# Substitutions in an antibody Fv against a DUF2383 protein

The target was a DUF2383 domain-containing protein from Bacillota.

Target sequence: MNKTNTDCSVEMLNEIYQAASMGVDGSELLINKTEDCDFSDILHEYWNRYNDIKKEAASLLSQKGEVPKGARSGEKAGLWMGVQMNTLKDKTSSHMAEMLIQGCTMGIIKSEKHKKAYQHADQACYRLEDKFLALQKQQIEDMKKFLS

Starting Fv, with heavy (H:) and light (L:) chains each numbered sequentially: VH: QVQLVQSGAEVKKPGSSVKVSCKASGGNINTYLISWVRQAPGQGLEWMGWIAPVAGTTNYAQKFQGRVIITADESSNTAYMELNSLKSEDTAVYYCAKFDMEDVRTPSGDDYNGLSIWGQGTMVTVSS VL: DIVLTQTPLSLPVSLGDQASISCRSSQSLLDSDGDTNLHWYLQKPGQSPKLLIYKVSNRFSGVPDRFSGSGSGTDFTLKISRVEAEDLGVYFCSQEDEFFIITFGAGTKLELK

Computed backbone of the complex, before any changes:
């Protein structure tokens, strides 16, 4: 884990970009499937907030002369979320909330491990990761309100 | 090296509860996914549930839903499993175990490679 | 629910024998990412289980190369090319789904004849 500061920042930002992209894609898929207006409204809120993080990660990458590269690394994570949502058999808000809670749980664990793996990244990277972590934790709490 | 050290053996009466502790060293339990697995004498392994302390989330096996409570205390680096309304068939060794979350192919940590670290086990005997 | 069926339940051997243990799943374990979360554990007498093979064929750190795993879909095999005394114990296969719900096989006891 003795990477240069620039290498750690770029890698960390790409992982944040991918995680936020998964949040955007997952929100869109569920918005298109839910019939619960309150659930739809909160999914749109998270769609917007994940997009903001995605844009901030891309902006920080651009400042370093990089374009987001997470398509290859994030294809696995994005495919996991997309496949789960596309094969959804139980379309209740309770079931969708359970899926989102588990997805956010795994995302939080990965983000905490990224902070340890990228020990010498720029402070802006850690601040963005913390923003993403806070968003994921809040989403878990909001989704619990829809559990039956 | 990460280690999980569990509390000592317990003898309990039917109808009571037991709470087994699992203290981590060499790492921070907050980033772990900790499972609880039990083994009745002469029997196989039975998954009970897991906790992700950093996210504050749990998942319980259907068989134990309503009787098991899994918690963690970040300040003491310790996970706990409480099993209520004990019966004689709950006599078992109870293990905590940590999922291996190493990504040997990317730095992202996407891969989960089984239960790599196990506690030493805690014998719980339920008898009248 | 996914069921893992191990055969045989007991496998008597002589030291130096080749041993083969089967684990069959009630449904395919190939996940959407192309991964197969099928793992093998060894529990020696009086000890906790220890991870031996992860994701079908990968040896965990410190596991001798006489252990190999193979298989795909629903059929999986653990092989020991030359059994040593330290290999005796109970072997469990396991799987977990995308929510980390774990299922274990019933175990295969590797023991001396």
């Amino acid at each position: 884990m003795n990477k240069t500061n620039t290498d750690c920042s770029v890698e960390m930002l790409n992982e944040i970009y991918q995680a936020a992209s998964m949040g955007v894609d997952g929100s869109e898929l569920l918005i298109n499937k839910t019939e619960d207006c309150d659930f739809s409204d909160i999914l749109h809120e998270y769609w917007n907030r994940y997009n903001d993080i995605k844009k901030e990660a891309a902006s920080l990458l651009s400042q370093k002369g990089e374009v987001p590269k997470g398509a290859r690394s994030g294809e696995k994570a994005g495919l996991w979320m997309g496949v789960q949502m596309n094969t959804l058999k139980d379309k209740t808000s309770s079931h969708m909330a359970e899926m989102l809670i588990q997805g956010c749980t795994m995302g939080i664990i990965k983000s905490e491990k990224h902070k340890k793996a990228y020990q010498h990244a720029d402070q802006a990277c850690y601040r963005l990761e913390d923003k993403f972590l806070a968003l994921q934790k809040q989403q878990i709490e909001d989704m619990k309100k829809f559990l039956s | 090296q990460v280690q999980l050290v569990q509390s000592g053996a317990e003898v309990k009466k039917p109808g009571s509860s037991v709470k087994v502790s699992c203290k981590a060293s060499g790492g921070n339990i907050n980033t772990y996914l900790i499972s609880w697995v039990r083994q009745a004498p002469g029997q196989g392994l039975e998954w009970m549930g897991w906790i992700a302390p950093v996210a504050g989330t749990t998942n319980y096996a259907q068989k134990f839903q309503g009787r098991v409570i899994i918690t963690a205390d970040e300040s003491s680096n310790t996970a706990y499993m409480e099993l209520n309304s004990l019966k004689s068939e709950d006599t078992a060794v109870y293990y905590c175990a940590k999922f291996d979350m190493e990504d040997v192919r990317t730095p992202s940590g996407d891969d989960y490679n089984g239960l790599s670290i196990w506690g030493q086990g805690t014998m719980v005997t339920v008898s009248s | 629910d996914i069921v893992l069926t191990q055969t045989p339940l007991s496998l008597p051997v002589s030291l130096g024998d080749q041993a083969s243990i089967s684990c069959r799943s009630s449904q395919s374990l190939l996940d959407s990412d192309g991964d197969t979360n099928l793992h093998w554990y060894l529990q020696k007498p009086g000890q906790s289980p220890k991870l031996l093979i992860y994701k079908v064929s990968n040896r965990f750190s410190g596991v001798p190369d006489r252990f190999s795993g193979s298989g795909s879909g629903t059929d999986f095999t653990l092989k020991i090319s030359r059994v040593e005394a330290e290999d005796l114990g109970v072997y469990f296969c396991s799987q977990e789904d995308e929510f980390f719900i774990i299922t274990f096989g019933a175990g295969t006891k590797l023991e001396l004849k």

All structures and binding outcomes here were predicted by computation, and none was measured.

## Step 1: L:p.Phe99Ser

Serine replaced L:Phe99, a CDR-L3 residue whose ring lay against target Met99 and Gln102. The result was a large predicted loss, and the starting design remained the reference. The variant could not be placed reliably on the target. Most likely the ring supplied nonpolar packing that a small hydroxyl side chain could not replace.

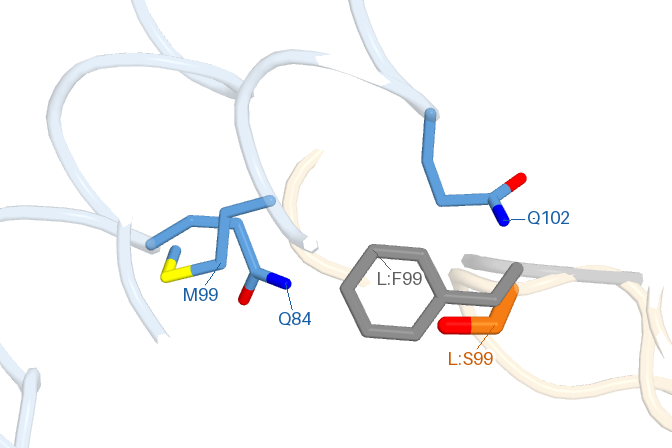
L:p.Phe99Ser laid onto the earlier pose, with the old side chain gray, the new one orange, and target Gln84, Met99 and Gln102 blue. These views use one predicted model apiece and draw its polar contacts as dashes; only those that persist from model to model count as bonds in the text.

## Step 2: H:p.Asn59Tyr and L:p.Glu96Ser

H:Asn59 in CDR-H2, which grazed target Gln102, became tyrosine, while L:Glu96 in CDR-L3, which had no stable target partner, became serine. Predicted affinity increased, and the double variant became the reference.

The pose shifted, H:Tyr59 settled against target Glu98, and L:Ser96 found no lasting contact. Either the added aromatic surface or an indirect effect of removing a CDR-L3 charge could have helped; this step did not separate them.

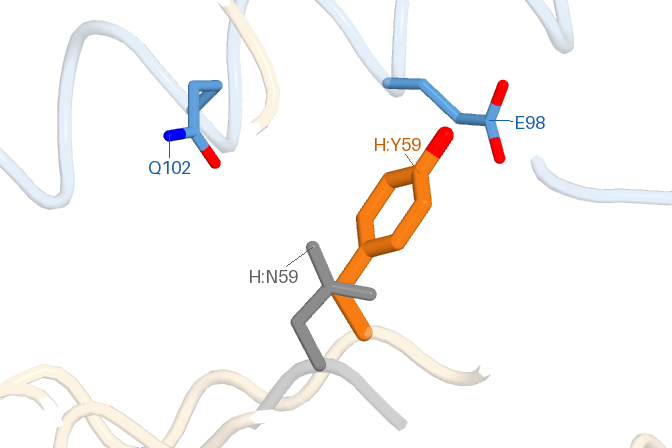
H:p.Asn59Tyr with target Glu98 and Gln102.

## Step 3: H:p.Gly56Tyr

Tyrosine took the place of H:Gly56, a CDR-H2 residue just within reach of target Lys144. Predicted affinity decreased, so the glycine stayed. Despite its size, the tyrosine also only brushed that lysine. The contacts did not explain the loss, though the loop may have needed glycine's backbone freedom.

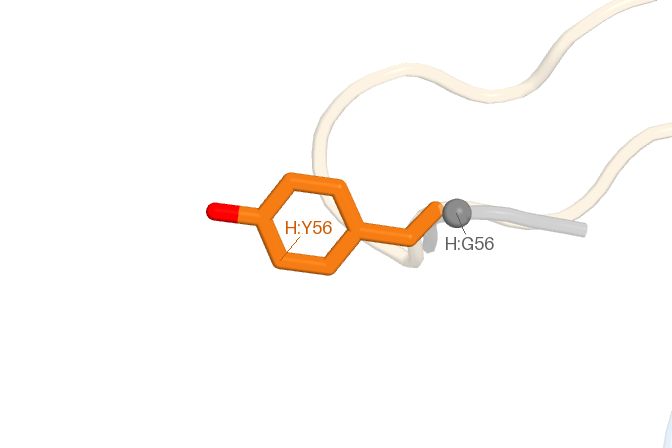
H:p.Gly56Tyr, with no target residue near enough to be drawn.

## Step 4: H:p.Ala55Ser and L:p.Phe100Leu

These substitutions altered H:Ala55, which rested on target Thr105 and Ile108, and L:Phe100, which met target Gln102 and Met106. A large predicted loss followed, and neither was kept.

No reliable pose emerged. A hydroxyl may have been unwelcome beside the target's isoleucine, or leucine may have filled the phenyl ring's space poorly, but neither change was tested alone.

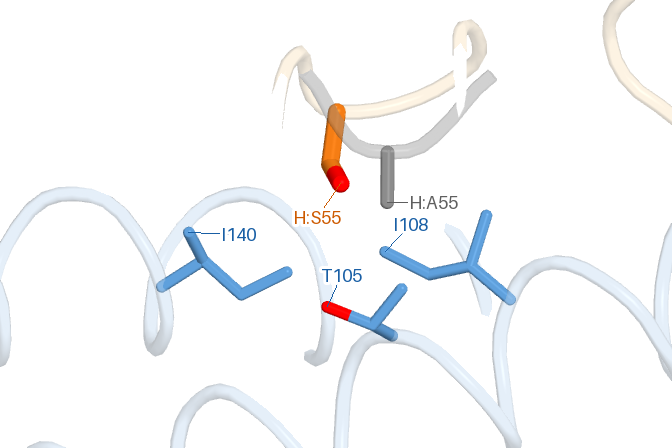
H:p.Ala55Ser with target Thr105, Ile108 and Ile140.

## Step 5: L:p.Glu98Phe

L:Glu98 in CDR-L3, whose contact in the reference was a backbone hydrogen bond with target Gln102, became phenylalanine. This brought a predicted gain and a new reference.

In a shifted pose, the backbone bond survived and L:Phe98 nestled among target Trp80, Met81, Gln84, Met99 and Gln102. L:Ser32 also came to lie on target Val83. This patch, with its methionines and tryptophan, probably suited a hydrophobic ring better than a carboxylate, which is costly to strip of water.

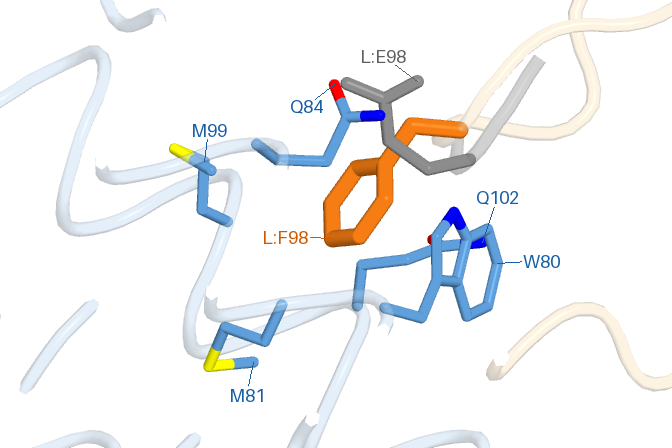
L:p.Glu98Phe with target Trp80, Met81, Gln84, Met99 and Gln102.

## Step 6: L:p.Phe98Ser

Serine was put in place of L:Phe98, which spanned target Trp80, Met81, Gln84, Met99 and Gln102. Predicted affinity decreased sharply, leaving the reference as it was. The Fv moved, and the serine held no consistent contact, not even the backbone bond. Evidently an uncharged residue was not enough here, and the ring's bulk seemed to matter.

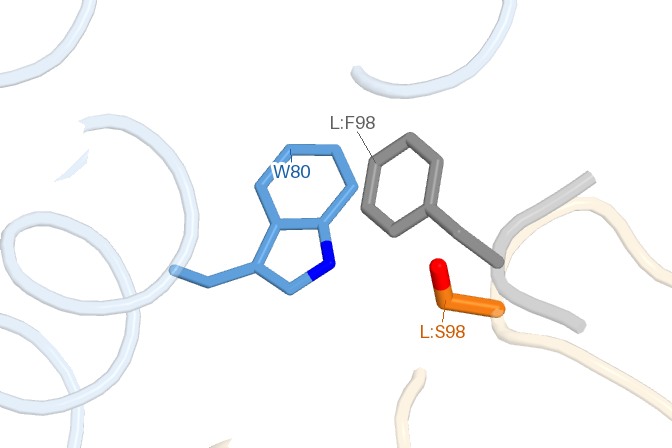
L:p.Phe98Ser with target Trp80, the old binder laid onto the new pose.

## Step 7: L:p.Phe99Val

L:Phe99, by now lying across target His95, Glu98, Met99 and Gln102, was exchanged for valine. The predicted loss was large, and phenylalanine was retained.

Valine reached only target Gln102. As the pose changed, H:Val54 parted from target Ile109, H:Met101 from target Met106, and L:Phe98 from target Trp80. Together with step 1, this suggested that a small side chain here, polar or hydrophobic, could not keep the Fv seated.

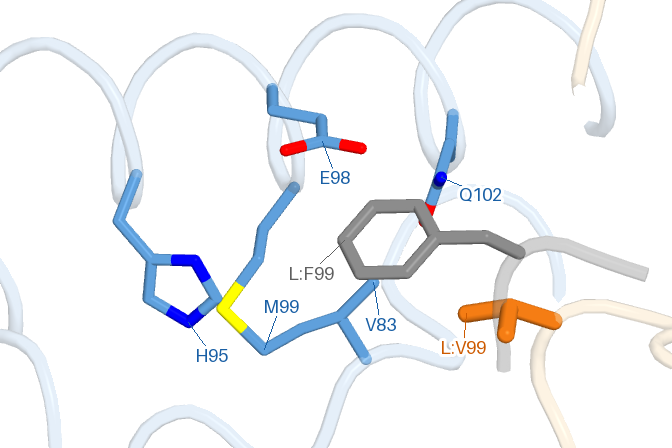
L:p.Phe99Val with target Val83, His95, Glu98, Met99 and Gln102.

## Step 8: H:p.Thr57Leu and H:p.Asp110Tyr

Leucine replaced H:Thr57 in CDR-H2, which hydrogen-bonded to target Thr105 and leaned on target Ile140. Tyrosine replaced H:Asp110 in CDR-H3, which had no regular target contact. The pair was dropped after a steep decrease in predicted affinity.

The complex was too uncertain to read new contacts from. Leucine lacks threonine's hydroxyl, making the hydrogen bond a natural suspect, but a disturbed CDR-H3 could not be excluded.

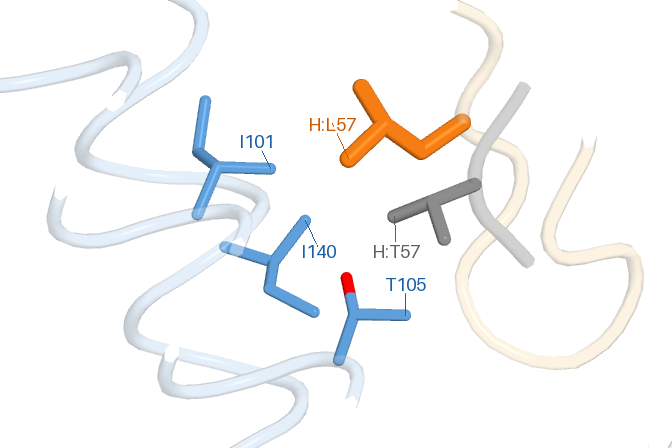
H:p.Thr57Leu with target Ile101, Thr105 and Ile140.

## Step 9: H:p.Tyr59Asn

H:Tyr59, which at this point only skimmed target Glu98, was returned to asparagine. Predicted affinity increased, and this variant took over as the reference, still carrying L:Ser96 and L:Phe98.

The asparagine made no persistent target contact, so no new interaction explained the gain. Whatever the tyrosine offered in step 2 may have lapsed when the pose moved in step 5.

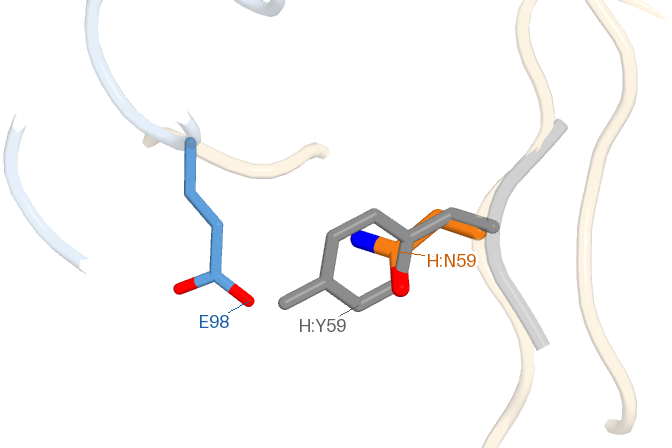
H:p.Tyr59Asn with target Glu98.

## Step 10: L:p.Asp97Glu

This substitution lengthened L:Asp97, a CDR-L3 residue without a stable target partner, by one methylene. It produced a large predicted loss and was discarded.

The glutamate grazed target Gln84 in an altered pose. L:Leu30 picked up target Val83 and L:Phe98 picked up target Thr87, but L:Phe98 lost both its packing and its backbone bond with target Gln102, and H:Thr31 left target Glu112. The aspartate may have helped shape the loop that presented the neighboring rings.

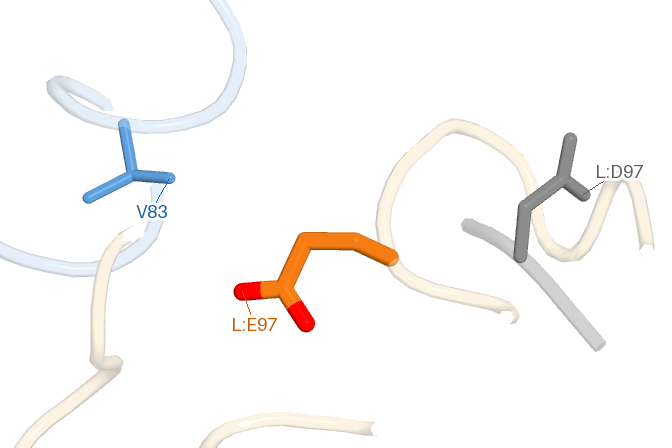
L:p.Asp97Glu with target Val83.

## Step 11: H:p.Val54Ser and H:p.Asp103Tyr

H:Val54, which touched target Ile108, Ile109 and Glu112, became serine, and H:Asp103, which lay against target Lys110, became tyrosine. Predicted affinity was about unchanged, and the reference stood.

H:Ser54 gave up the isoleucines but stayed against target Glu112 and hydrogen-bonded to it. H:Tyr103 had no steady partner, while H:Asn28 reached target Lys116. The new contacts may have roughly offset those surrendered.

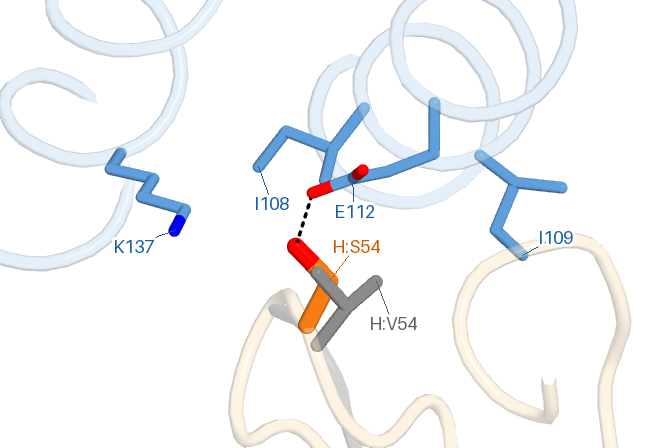
H:p.Val54Ser with target Ile108, Ile109, Glu112 and Lys137.

## Step 12: H:p.Thr57Trp and L:p.Asp35Ala

Tryptophan replaced H:Thr57, still bonded to target Thr105 and touching target Ile140, and alanine replaced L:Asp35 in CDR-L1, which had no sustained contact in the reference. Predicted affinity decreased greatly, and both were set aside.

No convincing binding mode was found. As in step 8, a bulkier residue had displaced the threonine, hinting at crowding or a missed hydrogen bond, although the second substitution again prevented firm attribution.

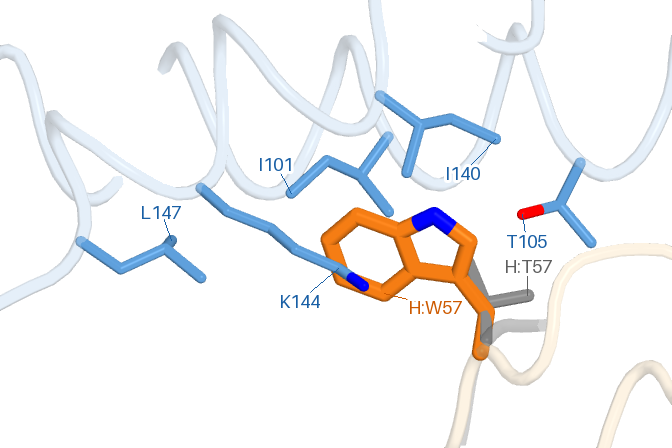
H:p.Thr57Trp laid onto the earlier pose, with target Ile101, Thr105, Ile140, Lys144 and Leu147.

## Step 13: L:p.Asp35Asn and L:p.Phe98Glu

The unengaged L:Asp35 became asparagine, and L:Phe98, then against target Met81, Gln84, Gln102 and Met106, reverted to glutamate. With a large predicted loss, the pair was not carried forward.

L:Glu98 kept only the backbone bond to target Gln102, and L:Asn35 remained unengaged. The pose shifted, and H:Thr31 separated from target Glu112. Given step 5, removal of the ring was the likelier cause, though the asparagine's effect was not isolated.

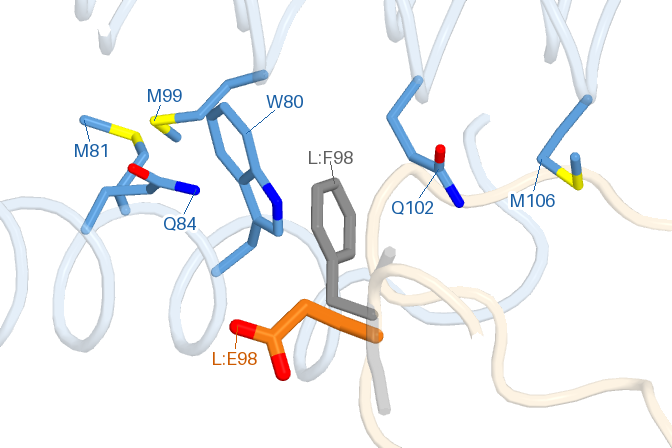
L:p.Phe98Glu with target Trp80, Met81, Gln84, Met99, Gln102 and Met106.

## Step 14: H:p.Arg105Ser

Serine replaced H:Arg105 in CDR-H3, which rested on target Gln18 with its positive charge near that of target Lys110. There was no appreciable change in predicted affinity, so the reference kept its arginine.

The serine sat against target Glu15 and hydrogen-bonded to it and to target His114. These bonds and the relief of repulsion perhaps just balanced the arginine's packing.

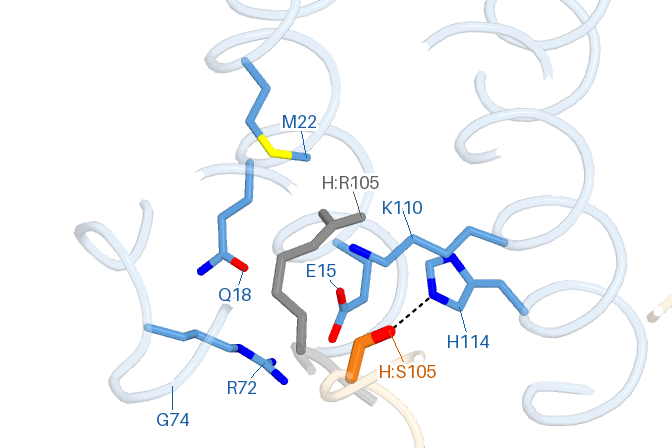
H:p.Arg105Ser with target Glu15, Gln18, Met22, Arg72, Gly74, Lys110 and His114.

## Step 15: L:p.Phe98Gly

Glycine removed the side chain of L:Phe98, which had covered target Met81, Gln84, Gln102 and Met106. The predicted loss was large, and the reference held.

The glycine merely brushed target Gln84. In the displaced pose, H:Thr31, H:Leu33 and H:Met101 lost target Glu112, Ile109 and Met106, respectively. This light-chain ring therefore appeared to help position the heavy chain as well.

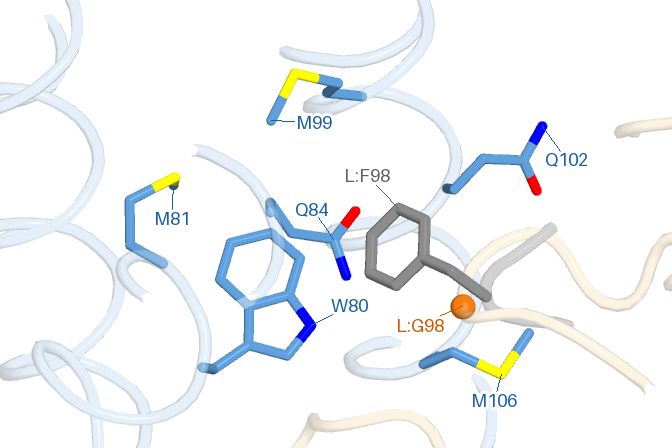
L:p.Phe98Gly with target Trp80, Met81, Gln84, Met99, Gln102 and Met106.

## The resulting design

The best design was the reference from step 9, which differed from the start by L:p.Glu96Ser and L:p.Glu98Phe. It showed a large predicted gain over the starting Fv, with a confidently modelled interface.

Final sequence: VH: QVQLVQSGAEVKKPGSSVKVSCKASGGNINTYLISWVRQAPGQGLEWMGWIAPVAGTTNYAQKFQGRVIITADESSNTAYMELNSLKSEDTAVYYCAKFDMEDVRTPSGDDYNGLSIWGQGTMVTVSS VL: DIVLTQTPLSLPVSLGDQASISCRSSQSLLDSDGDTNLHWYLQKPGQSPKLLIYKVSNRFSGVPDRFSGSGSGTDFTLKISRVEAEDLGVYFCSQSDFFFIITFGAGTKLELK

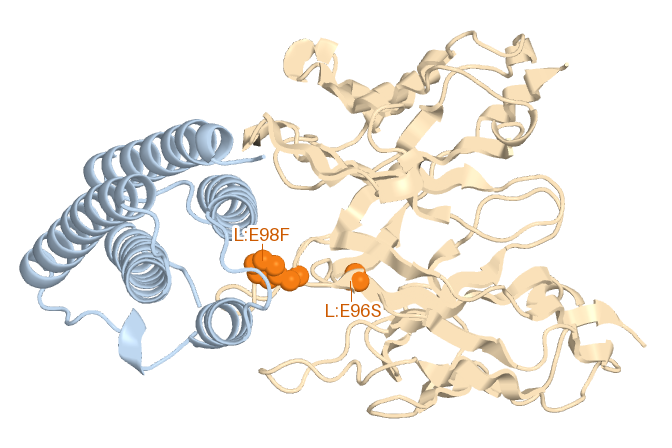
The final complex, with the target pale blue, the binder pale orange, and side chains that differ from the start as orange spheres.

## What the predictions favored

The clearest preference was for aromatic rings in CDR-L3: L:Phe98 against target Met81, Gln84, Gln102 and Met106, and L:Phe99 against target His95, Glu98, Met99 and Gln102. Serine, glycine or glutamate at the former, and serine or valine at the latter, were choices to avoid. Even conservative lengthening of the adjacent L:Asp97 was strongly disfavored.

In CDR-H2, the predictions favored compact residues: H:Gly56 over tyrosine, H:Ala55 against target Thr105 and Ile108, and H:Thr57 hydrogen-bonding to target Thr105. The evidence for the last two, and for L:Phe100 on target Met106, came only from paired substitutions. There appeared to be more freedom at H:Val54 and H:Asp103, changed together, and at H:Arg105, where polar alternatives were tolerated without a predicted gain.